# Side-chain replacements in a minibinder against CdiI

The target is the bacterial immunity protein CdiI, or possibly one domain of it.

Target sequence: MNMEEILNPVEIAIDNEDSDDGFFSVGFILNFDVDQVPHNIGLCRDAYENPDSIYVEPDDQIYGFRTRNASFTVNELILTISLHDENKFYWDGSKSVRIKLDPKKKDDAVACLRRIFDLQP

Starting binder, 67 residues: SEEDKPPDNEFRRMKKKQFDALEKLLSRAQGDDDVDEEILEPIEKALERIIEKMKDFREEREEEEEQ

This is the structural model for those sequences.
Amino acid sequence: MNMEEILNPVEIAIDNEDSDDGFFSVGFILNFDVDQVPHNIGLCRDAYENPDSIYVEPDDQIYGFRTRNASFTVNELILTISLHDENKFYWDGSKSVRIKLDPKKKDDAVACLRRIFDLQP
Amino acid sequence: SEEDKPPDNEFRRMKKKQFDALEKLLSRAQGDDDVDEEILEPIEKALERIIEKMKDFREEREEEEEQ
Repeated sequence: MNMEEILNPVEIAIDNEDSDDGFFSVGFILNFDVDQVPHNIGLCRDAYENPDSIYVEPDDQIYGFRTRNASFTVNELILTISLHDENKFYWDGSKSVRIKLDPKKKDDAVACLRRIFDLQP
Repeated sequence: SEEDKPPDNEFRRMKKKQFDALEKLLSRAQGDDDVDEEILEPIEKALERIIEKMKDFREEREEEEEQ
């Protein structure tokens, strides 16, 4: 596990609606300082169109990537997202990111992340 | 590289959700007399940044349609 900085979101956007369209997303809004990247990290899965992959977008579509091999863990309030393929996070080239979850949103975020990371071949 | 390009729907849905969350955050902060401008201004700038990204996306599509 990398001992680098833990990112602290100011807001977490969760789309784990009960609609039957099969789209799940979690967005971490991290900071508003133009010089401090990343500003946000989005993860989503369209279970109907792309059930075998996760789309990950930090900041902008040009930095986005699709991965078929990633995982997450949560220890207390610390979420770690790990990439196990050729993809890297653009700002530091790392294969993992650590994010502190708001206690009030932790359960909803984790439930949605389980839907996102439940890849179907 | 087109096979790795995200579908427009995924980009738009994620950004819309992030925008909605920030608007709610801003609305709650504006209604709270204890919140000072140092907190409000960065949220407003983040909303502007998302709007700018959506304008850039639309502009690229319009250019493609005109070509």

The site consists mostly of strands and loops. Target F23, C44 and Y55 form a largely nonpolar patch bordered by D15, D21, D46, E57 and R66, and the binder's first helix lies across it. Target F32, in a loop, meets both binder helices.

All structures and outcomes here come from computation, not from experiment. Each design is built on, and compared with, the best so far, called the reference.

## Design 1: N9E+R13S+K53V

N9E+R13S+K53V is predicted to weaken binding, and no reliable complex emerges. In the reference, binder R13 forms salt bridges with target D15 and D21, K53 hydrogen-bonds to the target D59 backbone, and N9 grazes target D46. Removing positive charges and adding a negative one plausibly suits this acidic surface poorly, though the individual effects are unresolved.

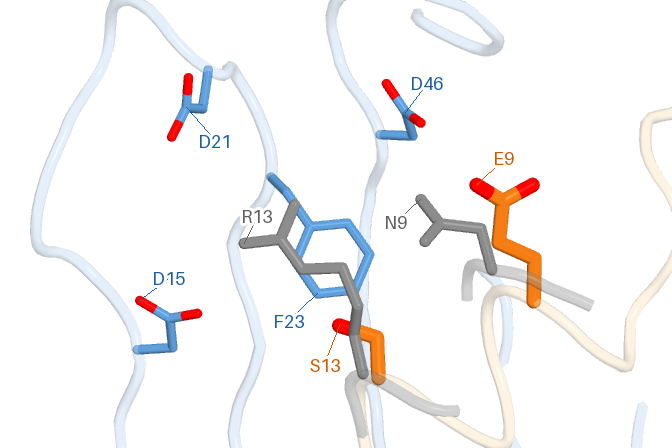
R13S and N9E near target D15, D21, F23 and D46, with old side chains gray, new ones orange and target residues blue. These views use one predicted model apiece and draw its polar contacts as dashes; some don't hold up in repeat predictions, and the text doesn't count them.

## Design 2: M14K+K15R

Here M14K+K15R lowers predicted binding, again leaving no dependable model of the complex. Binder M14 originally rests on target G42, L43, C44, Y55 and E57, while K15 pairs with target E57. Arginine retains the charge at 15, so burying a lysine at 14 is the likelier cost, though neither replacement is tested alone.

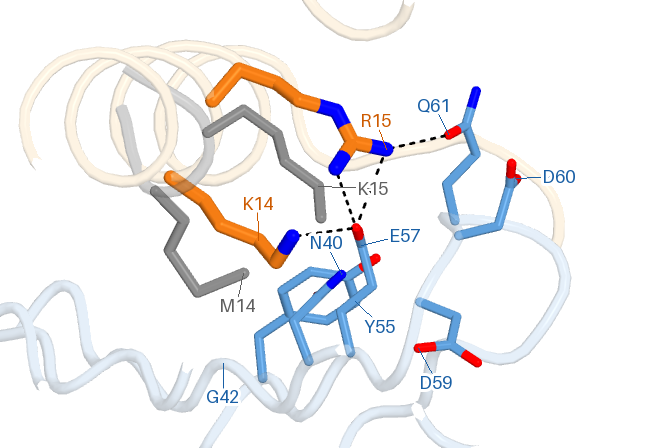
M14K and K15R near target G42, Y55, E57 and D59.

## Design 3: E10Y+F11V

After E10Y+F11V, predicted affinity roughly matches the reference. Binder Y10 gives up the glutamate's salt bridge to target R66, but keeps contact with target F23 and replaces a like-charge approach to target D46 with a hydrogen bond. Binder V11 touches target Y55 instead of E57 and Q61. These gains and losses may cancel.

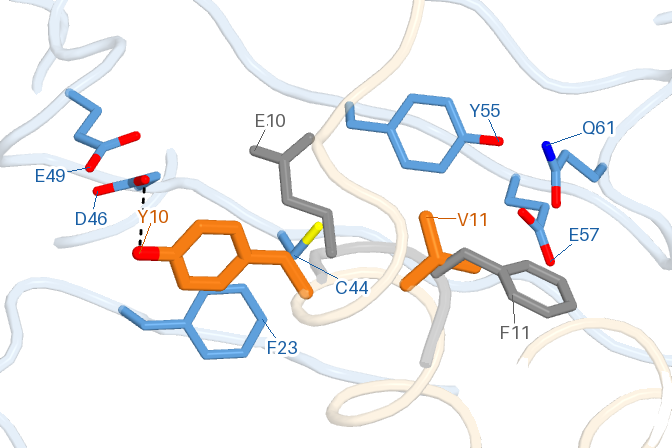
E10Y and F11V near target F23, D46, Y55, E57 and Q61.

## Design 4: R28H

R28H leaves computed affinity about level. The salt bridge from binder R28 to target E11 disappears, and histidine finds no lasting partner. That bridge appears dispensable, perhaps offset by new contacts from binder Q18 to target I29 and binder A21 to target E11.

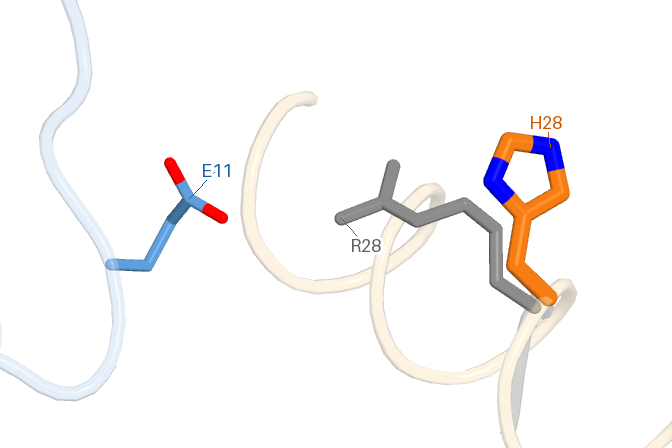
R28H beside target E11.

## Design 5: E10D+F11H+M14G

E10D+F11H+M14G leaves the modelled complex about as stable as before. Binder D10 keeps the salt bridge to target R66, and H11 adds a hydrogen bond to target E57. Glycine at 14 loses the methionine's packing and only brushes target F23. The methionine is thus not indispensable in this combination, although the other replacements may mask a cost.

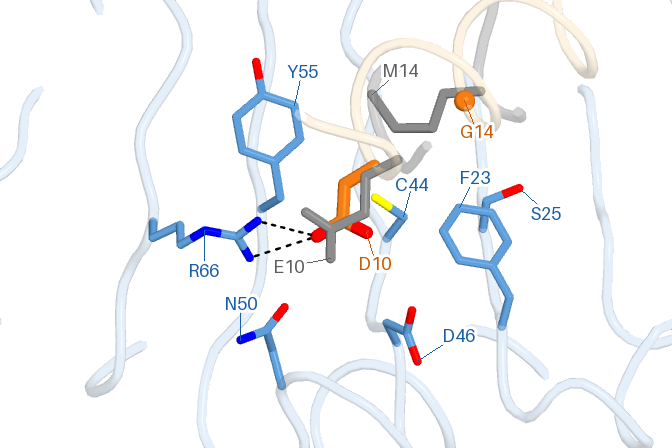
E10D and M14G near target F23, C44, D46, Y55 and R66.

## Design 6: P7T+F11H

P7T+F11H is predicted to strengthen binding, and this design becomes the reference. Binder T7, like the proline, only skims target N50 and R66, while H11 trades the phenylalanine's packing on target E57 and Q61 for a faint contact with Q61.

The benefit may be indirect. The binder K5 backbone now hydrogen-bonds to target R66, and binder E10 leaves the like-charged target D46 and hydrogen-bonds to target N50. Neither replacement can be credited alone.

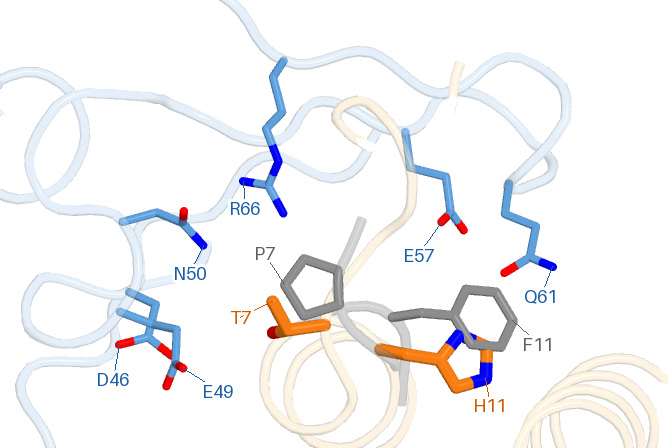
F11H and P7T near target N50, E57, Q61 and R66.

## Design 7: E10F+R13H

Here E10F+R13H reduces predicted binding. Binder F10 packs broadly but loses the salt bridge to target R66. Binder H13 still touches target F23 and hydrogen-bonds to target S25, yet no longer pairs with target D15 and D21. Backbone hydrogen bonds from binder E3 and K5 to target R66 also vanish. The added packing apparently cannot offset these polar losses.

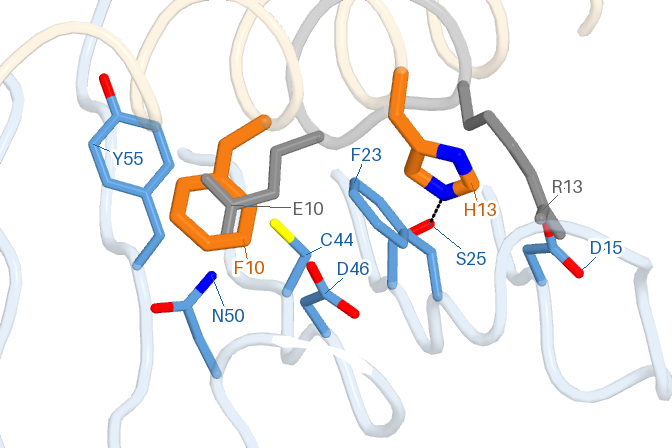
E10F and R13H near target D15, F23, S25, C44 and Y55.

## Design 8: R13L+M14N

After R13L+M14N, expected affinity falls and the binder has no trustworthy placement. Leucine cannot reproduce the salt bridges from binder R13 to target D15 and D21, and asparagine puts a short polar group where binder M14 covers target C44 and Y55. Either could account for the loss.

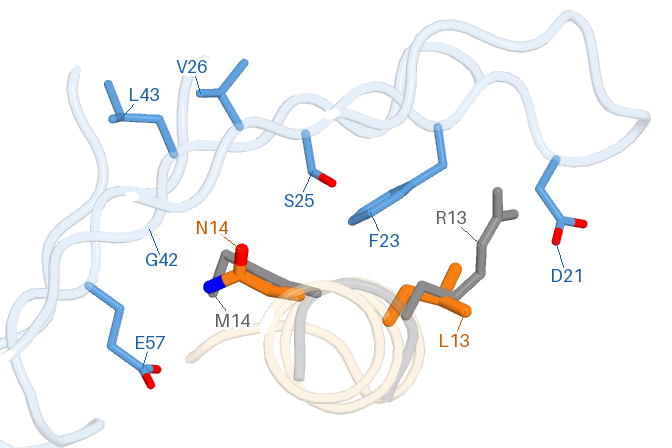
M14N and R13L near target D21, F23, G42, L43 and E57.

## Design 9: D8L

D8L raises computed affinity and is carried into the reference. Neither residue at binder position 8 has a stable target contact, so direct interactions do not explain the gain. Elsewhere, binder L25 reaches target F32 and K53 regains its hydrogen bond to the target D59 backbone. Leucine may help by favoring the helix.

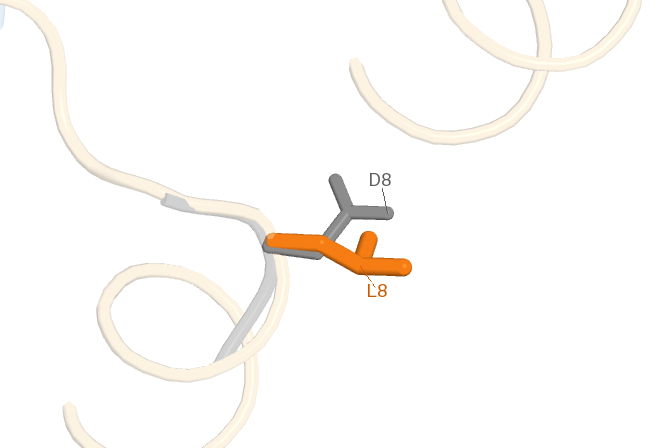
D8L, with no target residue close enough to be drawn.

## Design 10: E2R+A46F+R49K

E2R+A46F+R49K destabilizes the modelled complex. Binder positions 2 and 49 make no persistent target contact before or after. Binder F46 touches target F32, as the alanine does, but binder P42 loses its contact there, which suggests crowding by the larger ring.

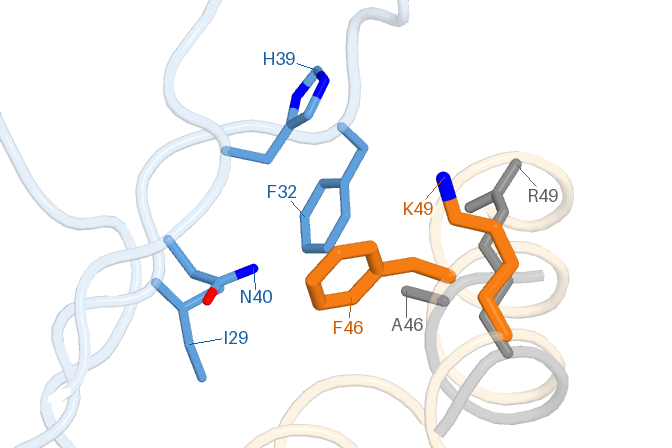
A46F and R49K near target I29, F32, H39 and N40.

## Design 11: E10D+A46F

E10D+A46F is predicted to loosen the binder's hold. Binder D10 retains the salt bridge to target R66 but sits near the like-charged target D46, while binder F46 keeps the alanine's contact with target F32. The binder's N-terminal loop loses its backbone hydrogen bonds to target R66 and its packing on target F65. Either replacement may contribute.

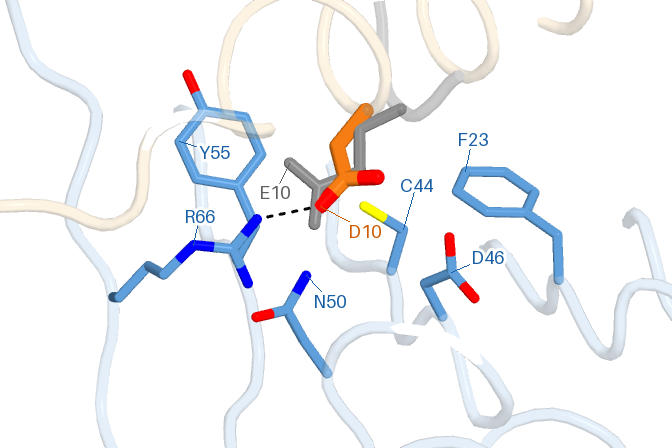
E10D near target F23, C44, D46, Y55 and R66.

## Design 12: E2R

Here E2R alone lowers predicted binding. Neither side chain at binder position 2 engages the target steadily, and the contacts offer no explanation. Adding positive charge is evidently not a general benefit, even against an acidic target.

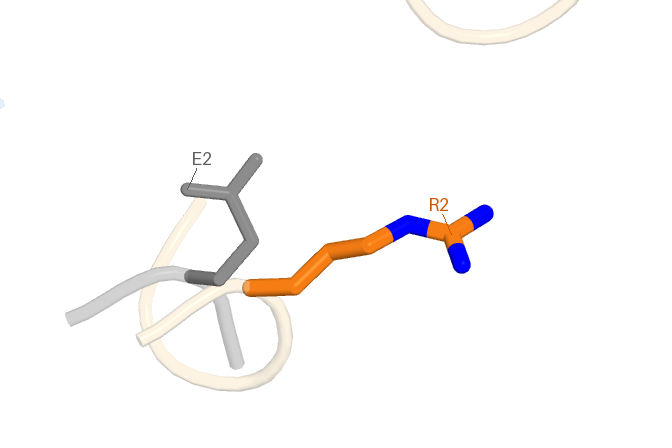
E2R, with no target residue near enough to be drawn.

## Design 13: A46F

After A46F alone, predicted affinity drops below the reference. Binder F46 adds target H39 to the alanine's contact with target F32, but binder L25 loses F32 and binder K53 loses its hydrogen bond to target D59. Every design with this replacement fares worse, suggesting that a bulky ring here disturbs its neighbors.

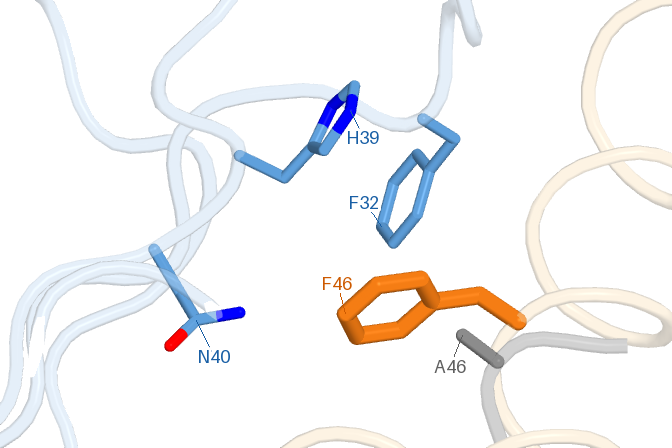
A46F near target F32, H39 and N40.

## Design 14: N9H+R13F

N9H+R13F sharply lowers computed affinity. Both new rings lie against target F23, but binder position 9 loses its hydrogen bond to target D46, and position 13 its salt bridges to target D15 and D21. Aromatic packing appears a poor substitute for polar partners to these aspartates.

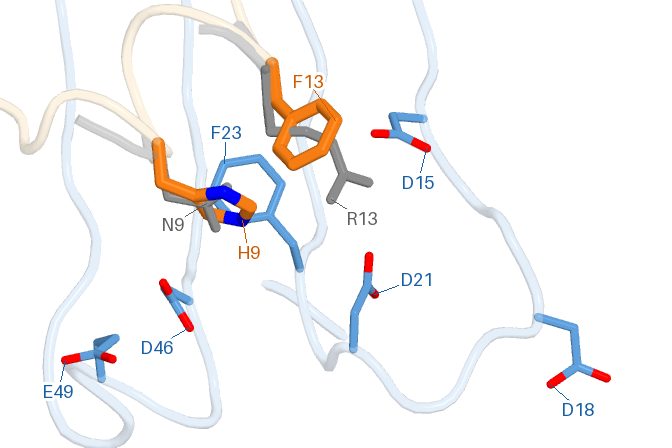
R13F and N9H near target D15, D21, F23 and D46.

## Design 15: K17R+L22W+P42K

K17R+L22W+P42K greatly stabilizes the modelled complex, and the design becomes the reference. Where binder K17 touches only target D15, arginine also spans target A13, S25 and V26 and hydrogen-bonds to S25. Binder W22 keeps the leucine's contacts with target I29 and F32 and extends to V34. Binder K42 retains the proline's contact with target F32 and adds D33.

Binder I39 and K45 also gain contacts with target F32 and V34, respectively. Fuller coverage of the strands and this loop probably explains the gain, but it cannot be divided among the replacements.

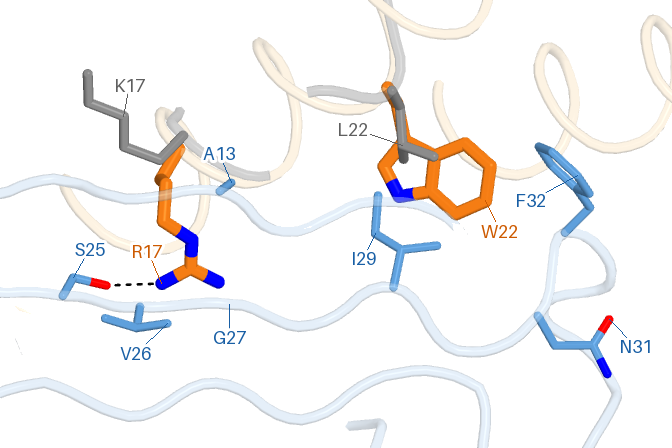
K17R and L22W near target A13, S25, V26, I29 and F32.

## Design 16: Q18I

Here Q18I markedly reduces predicted binding. Binder Q18 only grazes target N40 and E57, whereas isoleucine presses against N40. Binder R17 loses its hydrogen bond to target S25 and its contact with V26, and binder W22 loses target V34. The branched, nonpolar side chain may shift the helix away from these partners.

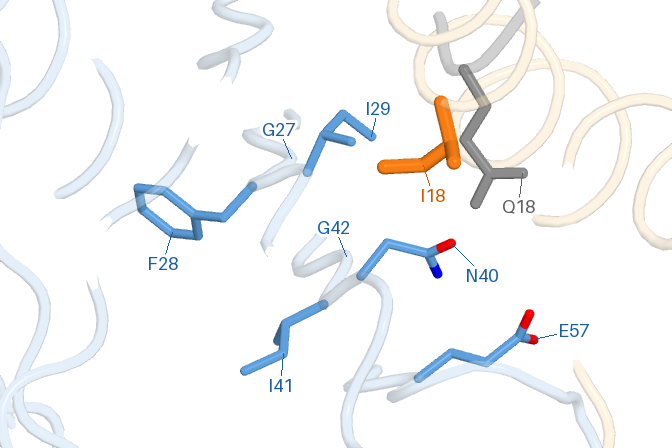
Q18I near target G27, I29, N40 and E57.

## Design 17: D4T

After D4T, expected affinity is essentially unchanged. Binder D4 lies against target F65 and hydrogen-bonds to the target R66 backbone, whereas threonine makes only glancing contacts with target Y55, Q61, G64 and F65. This side chain seems to contribute little, and the reference keeps D4.

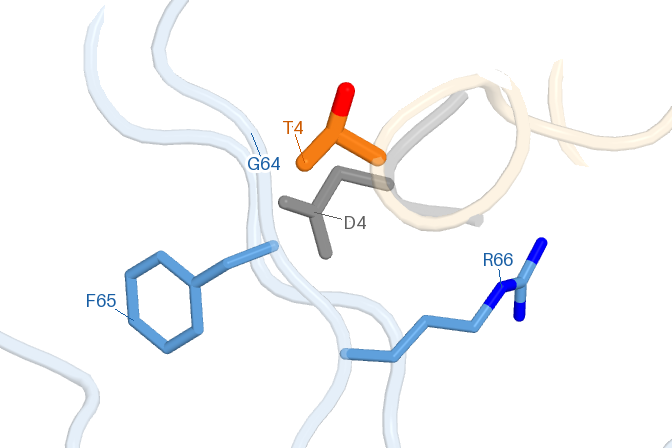
D4T near target G64, F65 and R66.

## Design 18: E10D

E10D alone causes a large fall in computed affinity. Binder D10 still pairs with target R66 and touches Y55, but no longer reaches target F23 or C44. Binder E3 and D4 also lose their hydrogen bonds to target R66. In this reference, glutamate's extra length seems to allow packing and charge pairing together. The cost depends on context, since D10 keeps that packing in design 5, where predicted binding holds steady.

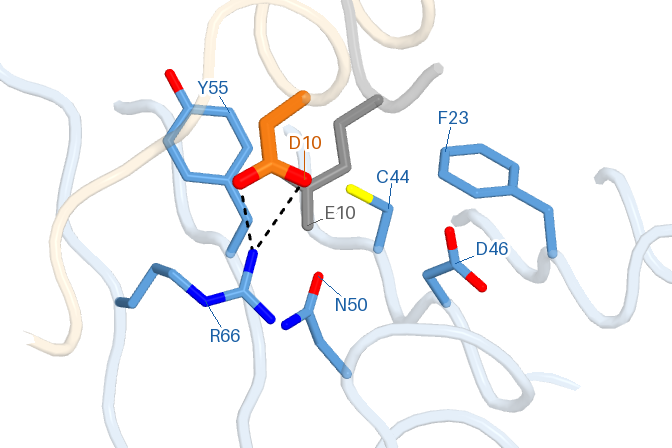
E10D near target F23, C44, Y55 and R66.

## The resulting binder

The best design overall is design 15, which carries P7T+D8L+F11H+K17R+L22W+P42K. Its interface is modelled with confidence, and it is predicted to bind far better than the starting binder.

Final sequence: SEEDKPTLNEHRRMKKRQFDAWEKLLSRAQGDDDVDEEILEKIEKALERIIEKMKDFREEREEEEEQ

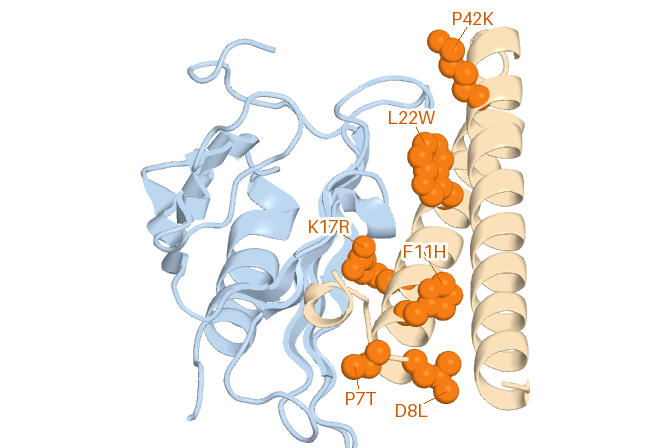
The whole final complex, with the target pale blue, the binder pale orange and side chains that differ from the start as orange spheres.

## What the predictions favor against CdiI

On the first helix, the predictions favor glutamate at binder position 10, reaching target F23, C44 and Y55 while pairing with R66. They favor arginine at 13, facing target D15 and D21: every design replacing it fares worse, although none changes it alone. Binder N9 and K15 provide polar partners for target D46 and E57. Binder M14 covers target C44 and Y55; glycine is tolerated there in one combination, while designs with lysine or asparagine lose a reliable complex.

The largest predicted gain comes from binder R17, W22 and K42 together, which place long or broad side chains along the target strands and around target F32. Binder L25, I39 and I43 complete that nonpolar cluster, and K45 and R49 pair with target D35. Binder T7 with H11, and L8, are also favored despite little direct contact, while positions 4 and 28 tolerate the replacements tried.

The predictions disfavor aspartate at binder position 10 in the final context, isoleucine at 18, phenylalanine at 46 and, for unexplained reasons, arginine at 2. Overall, they favor added packing that preserves the polar pairings with the target's acidic residues.